# Designing a minibinder for an antibiotic biosynthesis monooxygenase

The target is an antibiotic biosynthesis monooxygenase from Bacteroidota, possibly a single domain of it.

Target sequence: MKKLTIVAKLKAQKGKESETRKALEALIPITLKEEGCLEYRLHVNTDNEGEFMFYENWTSHDLWQKHMNNTHLQDFVAKMDQFVDGDIDLSTWFEG

Starting binder sequence: SPEQEKKFKKFQEKMVKKLLKAVKKLFKKYGKNSEKADKEKYKVYKKYMKEYKKFLKKFKIPEDSNFGFIQFLLYVRRLVRKLRKEQ

All structures and binding changes here are computed by a model, not measured.

## Where helices 2 and 3 meet the target

Problem: The first candidate carries I70V, near the start of binder helix 3. What does a smaller side chain do here?

Solution: Predicted affinity increases, and I70V is kept in the running best design, called the reference. Valine packs against the same target residues as isoleucine: Met68, Leu73, Gln74 and Val77. Elsewhere, binder Lys53 gains a hydrogen bond to target Thr71, and binder Leu74 reaches target Ile88. Losing a methyl group may let the helices settle more closely.

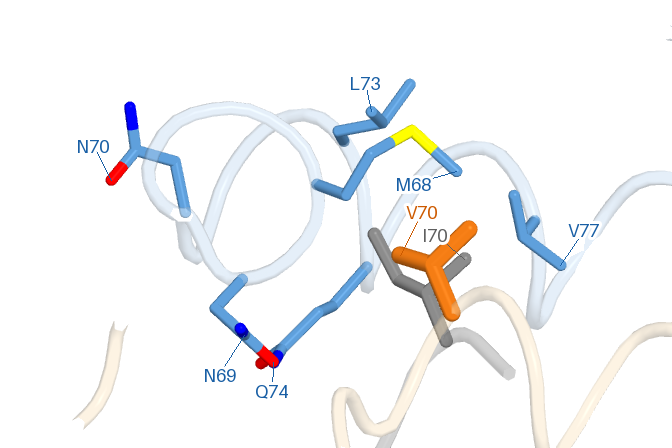
I70V near target Met68, Leu73, Gln74 and Val77, with the old side chain gray, the new one orange and target residues blue. In every panel, a dashed line is a polar contact in that particular model; the text goes by what most predictions agree on, which may be fewer bonds.

Problem: How does Y45V, in binder helix 2, compare with the reference?

Solution: The modelled interaction gets weaker. Valine still touches target Ala78, as tyrosine does, but binder Leu73 loses its contact with that alanine. The large ring probably covers this patch better than a short side chain can.

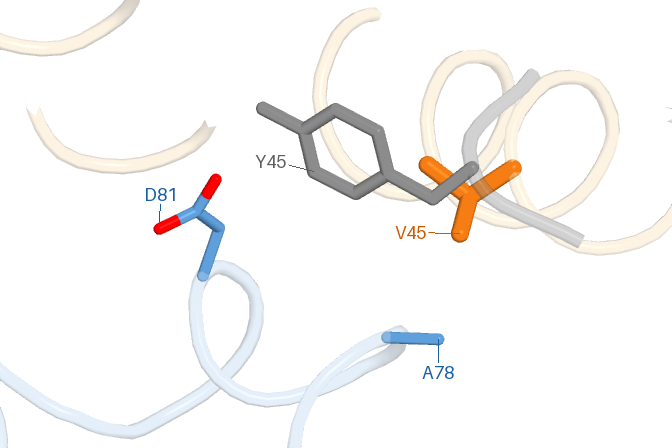
Y45V beside target Ala78 and Asp81.

Problem: What happens when L73V shortens a side chain in binder helix 3?

Solution: Predicted affinity decreases. Leucine spans target Val77 and Ala78, whereas valine reaches only Val77, and binder Leu74 loses target Ile88. This nonpolar surface seems to need leucine's reach.

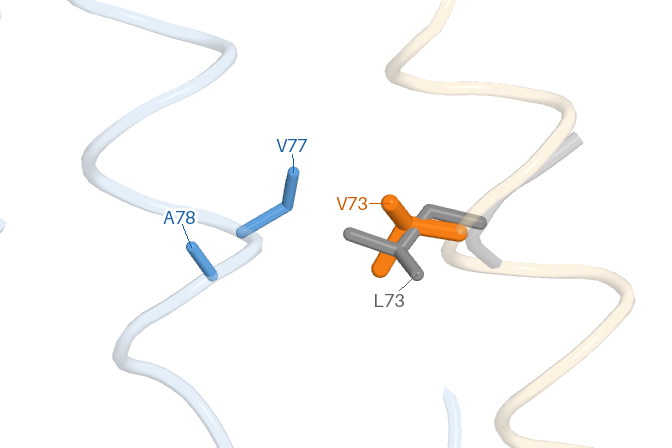
L73V beside target Val77 and Ala78.

Problem: D38N removes a negative charge from binder helix 2. Does it matter?

Solution: Predicted affinity is essentially unchanged, so the reference stays. Asparagine keeps the packing against target Asp81 and Gln82, and replaces a like-charge pairing with a hydrogen bond to the Asp81 backbone. These apparently favorable contacts bring no clear gain.

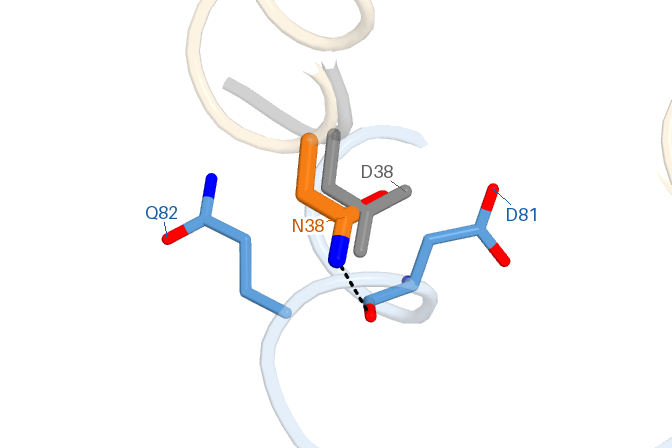
D38N beside target Asp81 and Gln82.

## Helix 2 and the loop that follows it

Problem: D38I/D64F replaces aspartates in binder helix 2 and the following loop with hydrophobic residues. How does it fare?

Solution: The modelled interaction gets much weaker. Binder Ile38 still packs against target Asp81 and Gln82, while binder Phe64 lies against target Asp62 and Lys66. Both lose a nearby like charge, but placing nonpolar groups against polar ones may be costly. Binder Val70 also gains a backbone hydrogen bond to target Met68 and loses target Val77. Neither mutation can be blamed alone.

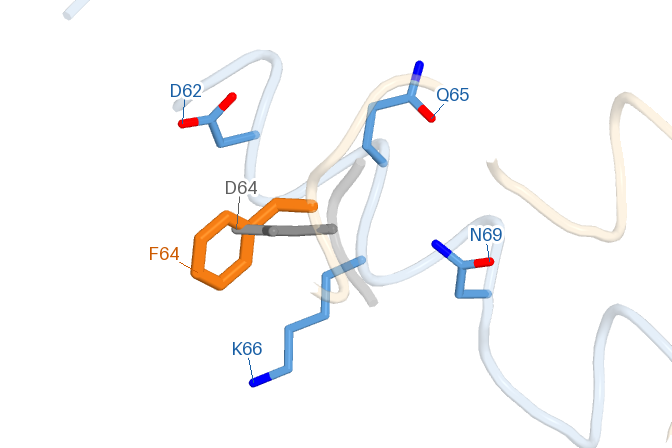
D64F near target Asp62, Gln65, Lys66 and Asn69.

Problem: What follows from M49L in binder helix 2?

Solution: The modelled interaction stays about the same, and the mutation is not kept. Methionine packs against target Gln74, whereas leucine only grazes it, suggesting that this contact contributes little.

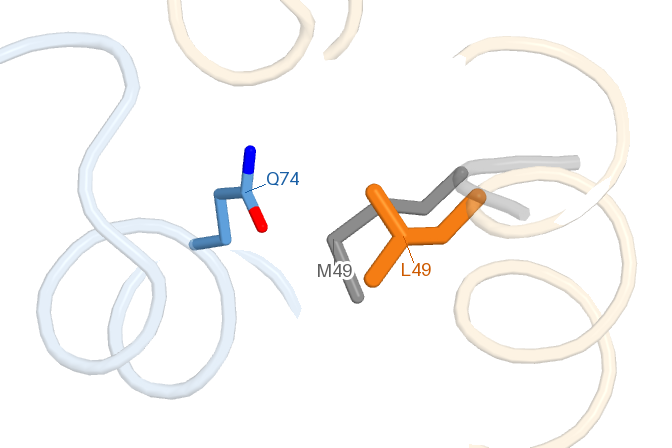
M49L beside target Gln74.

Problem: M49I/D64N pairs another branched residue in binder helix 2 with a neutral amide in the loop. What is the result?

Solution: Predicted affinity increases, and both mutations join the reference. Binder Ile49 keeps the contact with target Gln74. Binder Asn64 only brushes target Lys66 and Asn69, but it removes the like charge near target Asp62 while staying polar. Binder Tyr52 and Ser65 gain hydrogen bonds to target Asn69, although binder Val70 loses target Val77 and binder Leu73 loses target Ala78. Charge relief is a plausible cause, but the mutations' effects cannot be separated.

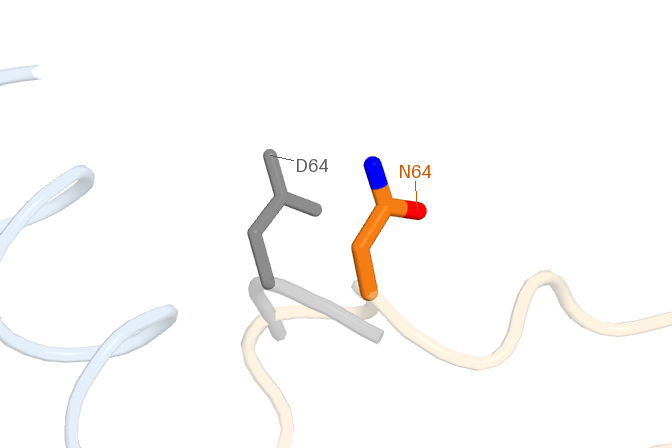
D64N, with the old binder laid onto the new pose and no target residue close enough to draw.

Problem: How does binder helix 2 respond to D38P/Y45R?

Solution: Predicted affinity decreases sharply. The model cannot place this candidate reliably, so its contacts are unknown. In the reference, binder Asp38 meets target Asp81 and Gln82, and binder Tyr45 covers target Ala78. Proline may distort the helix, and arginine may be a poor replacement for the ring.

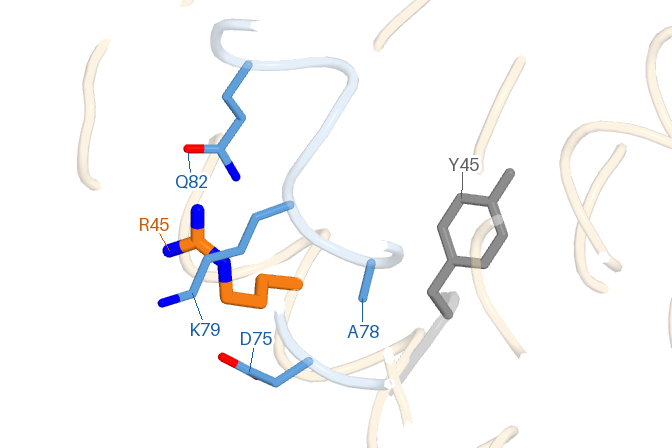
Y45R laid onto the earlier design's pose, near target Asp75, Ala78, Lys79 and Gln82.

Problem: K46E/F69Y reverses a charge in binder helix 2 and adds a hydroxyl at the start of helix 3. What happens?

Solution: The modelled interaction gets far weaker, again with no dependable binding arrangement. In the reference, binder Lys46 forms a salt bridge with target Asp75, which glutamate would be expected to repel. Binder Phe69 packs against target Gln74 and hydrogen-bonds through its backbone to target Met68 and Asn69. The charge reversal is a likely culprit, though tyrosine may contribute.

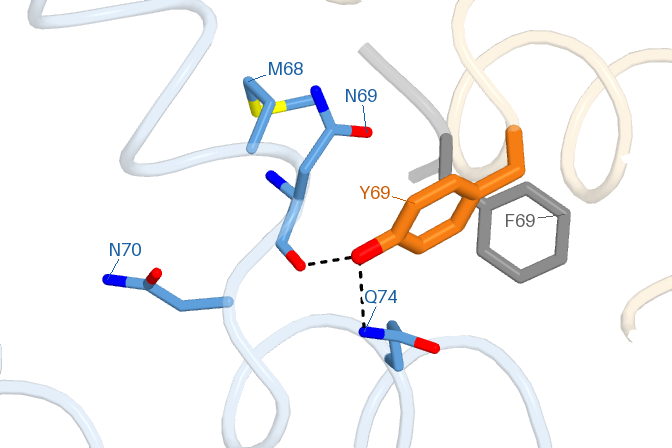
F69Y near target Met68, Asn69, Asn70 and Gln74.

Problem: What does E63L do in the binder loop?

Solution: Predicted affinity decreases. Leucine keeps glutamate's backbone hydrogen bond to target Asn69 and adds packing against it. However, binder Tyr52 and the Ser65 backbone lose their hydrogen bonds to Asn69. The added nonpolar contact may come at the expense of better polar ones.

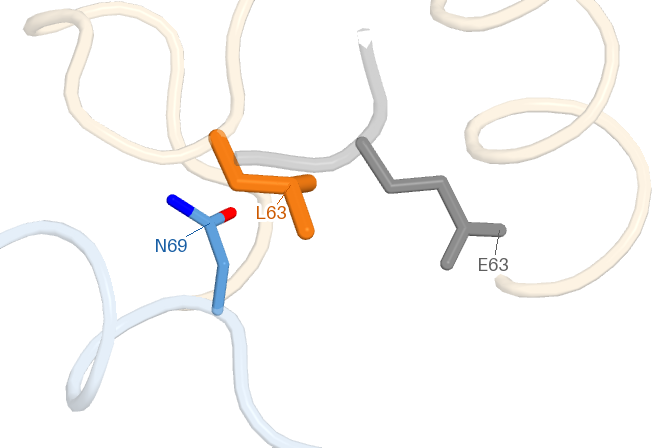
E63L beside target Asn69, with the old binder laid onto the new pose.

## Along helix 3

Problem: K53H/R77W puts rings in place of positive side chains in binder helices 2 and 3. How does this candidate compare?

Solution: The modelled interaction gets much weaker. Binder His53 hydrogen-bonds to target Gln74, whereas lysine only skims target Thr71. Binder Trp77 packs against target Met80, Asp81 and Gly86, but lacks arginine's salt bridge to Asp81 and hydrogen bond to the Gly86 backbone. Losing those interactions probably outweighs the added packing, though R77W is not tested alone.

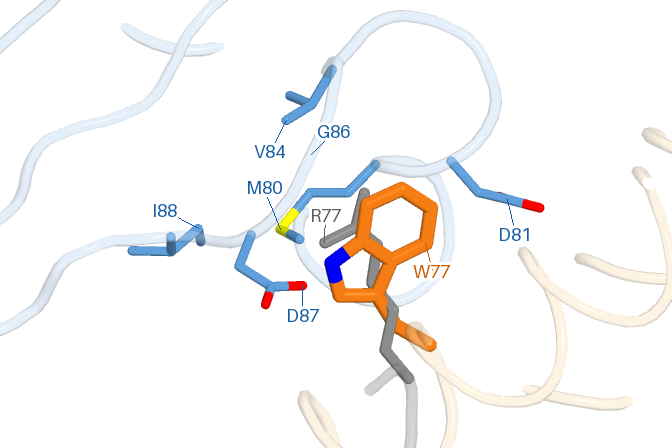
R77W near target Met80, Asp81, Gly86 and Asp87.

Problem: What is the effect of K39H/V70Q, in binder helices 2 and 3?

Solution: There is a large decrease in predicted affinity. Binder His39 packs against target Gln82, which lysine scarcely reaches. Binder Gln70 touches target Met68 and Val77, but loses valine's packing against target Leu73 and Gln74 and its backbone hydrogen bond to Met68. A longer, polar side chain probably suits this largely nonpolar site poorly, although histidine may share the blame.

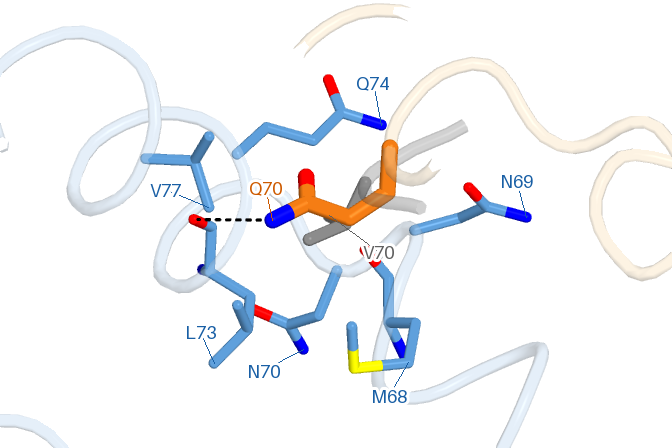
V70Q near target Met68, Leu73, Gln74 and Val77.

Problem: L73E introduces a charge into binder helix 3. How is it received?

Solution: The modelled interaction gets far weaker, and the binder's position becomes uncertain. The reference leucine packs against target Gln74 and Val77. Glutamate would probably bury a charge there, so together with L73V this suggests a need for both size and hydrophobicity.

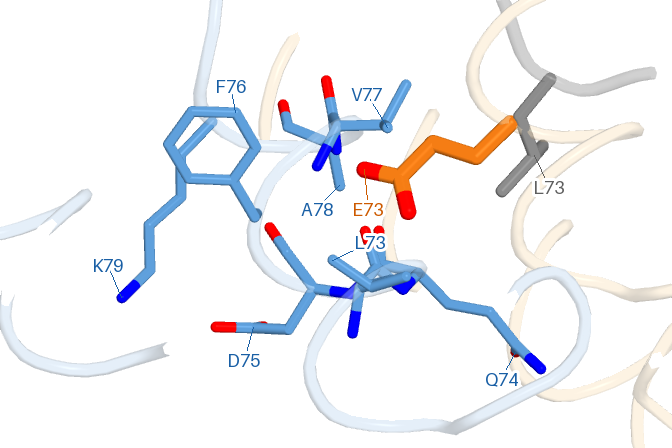
L73E laid onto the earlier design's pose, near target Gln74, Val77 and Ala78.

Problem: What happens when F69P puts proline at the start of binder helix 3?

Solution: Predicted affinity increases, and F69P joins the reference. Proline packs against target Asn69 and Gln74, giving up phenylalanine's backbone hydrogen bonds to target Met68 and Asn69. Binder Tyr52 and Ser65 also lose hydrogen bonds to Asn69. In exchange, binder Tyr45 hydrogen-bonds to target Asp81, binder Lys53 hydrogen-bonds to target Gln74, and binder Lys46 packs against target Ala78. Proline often suits a helix's first turn, and here it may steady the backbone and reseat the binder.

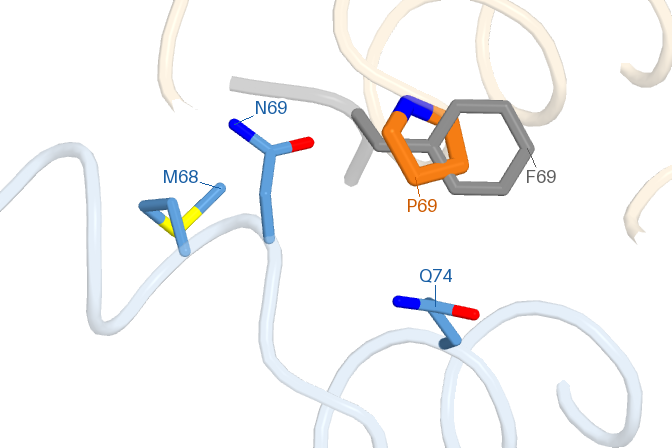
F69P near target Met68, Asn69 and Gln74.

## The loop and the edges of the interface

Problem: How does N64L/R78K, in the binder loop and helix 3, fare?

Solution: The modelled interaction gets weaker. Leucine packs against target Lys66, as asparagine does in the current reference. Binder Lys78 still touches target Asp87 but lacks arginine's salt bridge. Binder Val70 and Gln71 also lose hydrogen bonds to target Asn69, so either mutation could be responsible.

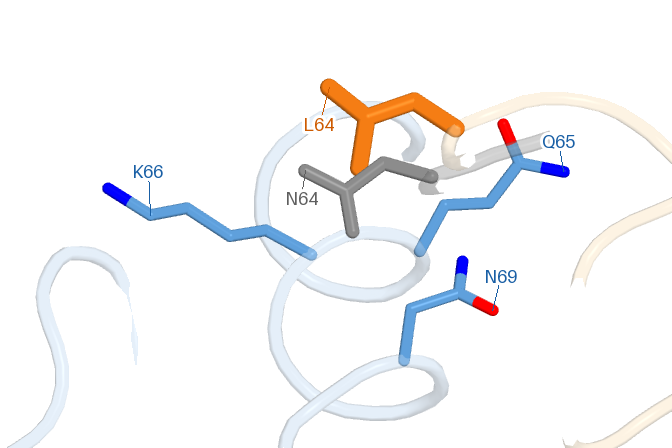
N64L near target Gln65, Lys66 and Asn69.

Problem: Does reversing a charge in binder helix 1 with E13K make a difference?

Solution: Predicted affinity holds about level, and the reference stays. Neither side chain makes a lasting contact with the target, which probably explains the indifference.

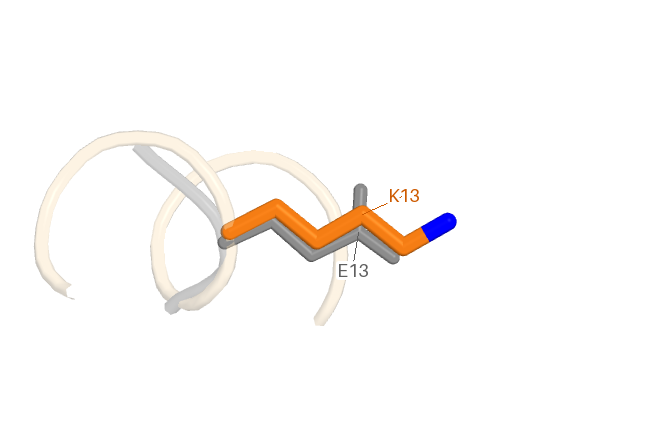
E13K, with no target residue close enough to draw.

Problem: What about K53E/N64L, in binder helix 2 and the loop?

Solution: Predicted affinity decreases. Binder Glu53 keeps lysine's hydrogen bond to target Gln74, and binder Leu64 touches target Asp62 as well as Lys66. Binder Gln71 gains a hydrogen bond to target Gln65, but both it and binder Val70 again lose theirs to target Asn69. That loss may matter more than the charge reversal.

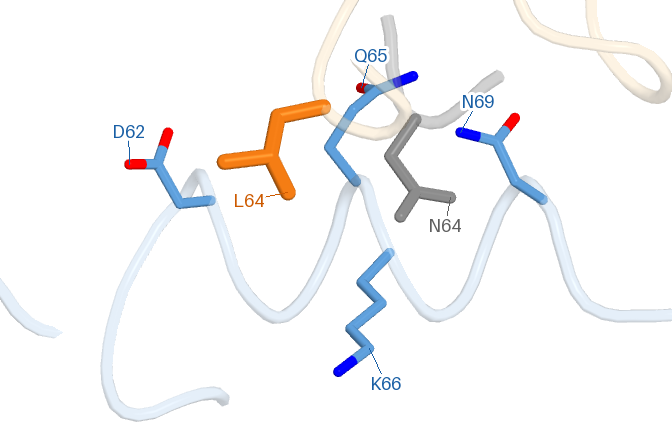
N64L near target Asp62, Gln65, Lys66 and Asn69.

Problem: E35D/N64L combines the loop leucine with a shorter acid in binder helix 2. What results?

Solution: The modelled interaction gets weaker. Binder Asp35 preserves the salt bridge to target Lys16, and binder Leu64 still meets target Lys66. Hydrogen bonds disappear between binder Asn66 and target Gln65, and between binder Val70 and target Asn69. The Val70 bond is lost in every N64L candidate, which implicates leucine, although it is never tested alone.

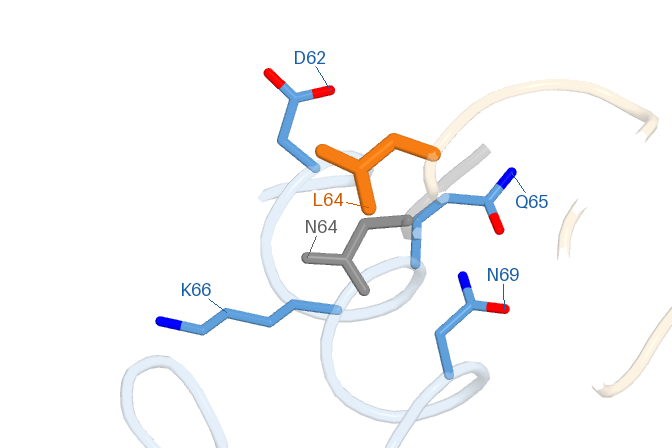
N64L beside target Asp62, Gln65, Lys66 and Asn69.

## What this target wants

The best design carries M49I/D64N/F69P/I70V. Its predicted affinity is far higher than that of the starting binder, and its interface is modelled with confidence.

Final binder sequence: SPEQEKKFKKFQEKMVKKLLKAVKKLFKKYGKNSEKADKEKYKVYKKYIKEYKKFLKKFKIPENSNFGPVQFLLYVRRLVRKLRKEQ

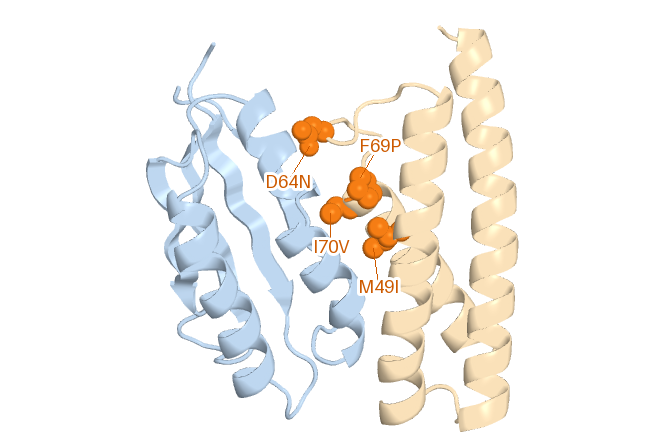
The whole final complex, with the target pale blue, the binder pale orange and side chains that differ from the start as orange spheres.

The predictions favor a nonpolar center with carefully matched sizes. Binder position 70 suits a compact valine against target Met68, Leu73 and Gln74. Binder position 73 suits leucine against target Val77 and Ala78, with binder Leu74 alongside and the Tyr45 ring covering Ala78. Proline is favored at binder position 69, where helix 3 begins.

Around this center, the predictions favor positive side chains facing the target's acids: binder Lys46 at Asp75, Lys41 and Arg77 at Asp81, and Arg77, Arg78 and Arg81 at Asp87. The binder loop does best with polar residues, such as Glu63 and Asn64, that leave target Asn69 well supplied with hydrogen bonds. Asparagine at binder position 38, leucine at 49 and lysine at 13 make little difference.

The predictions argue against shrinking binder Tyr45 or Leu73, charging position 73, or putting leucine at 63. With less certainty, because these mutations come in pairs, they also disfavor a polar residue at binder position 70, hydrophobic residues at 64, proline within helix 2, and loss of the salt bridges at 46, 77 and 78.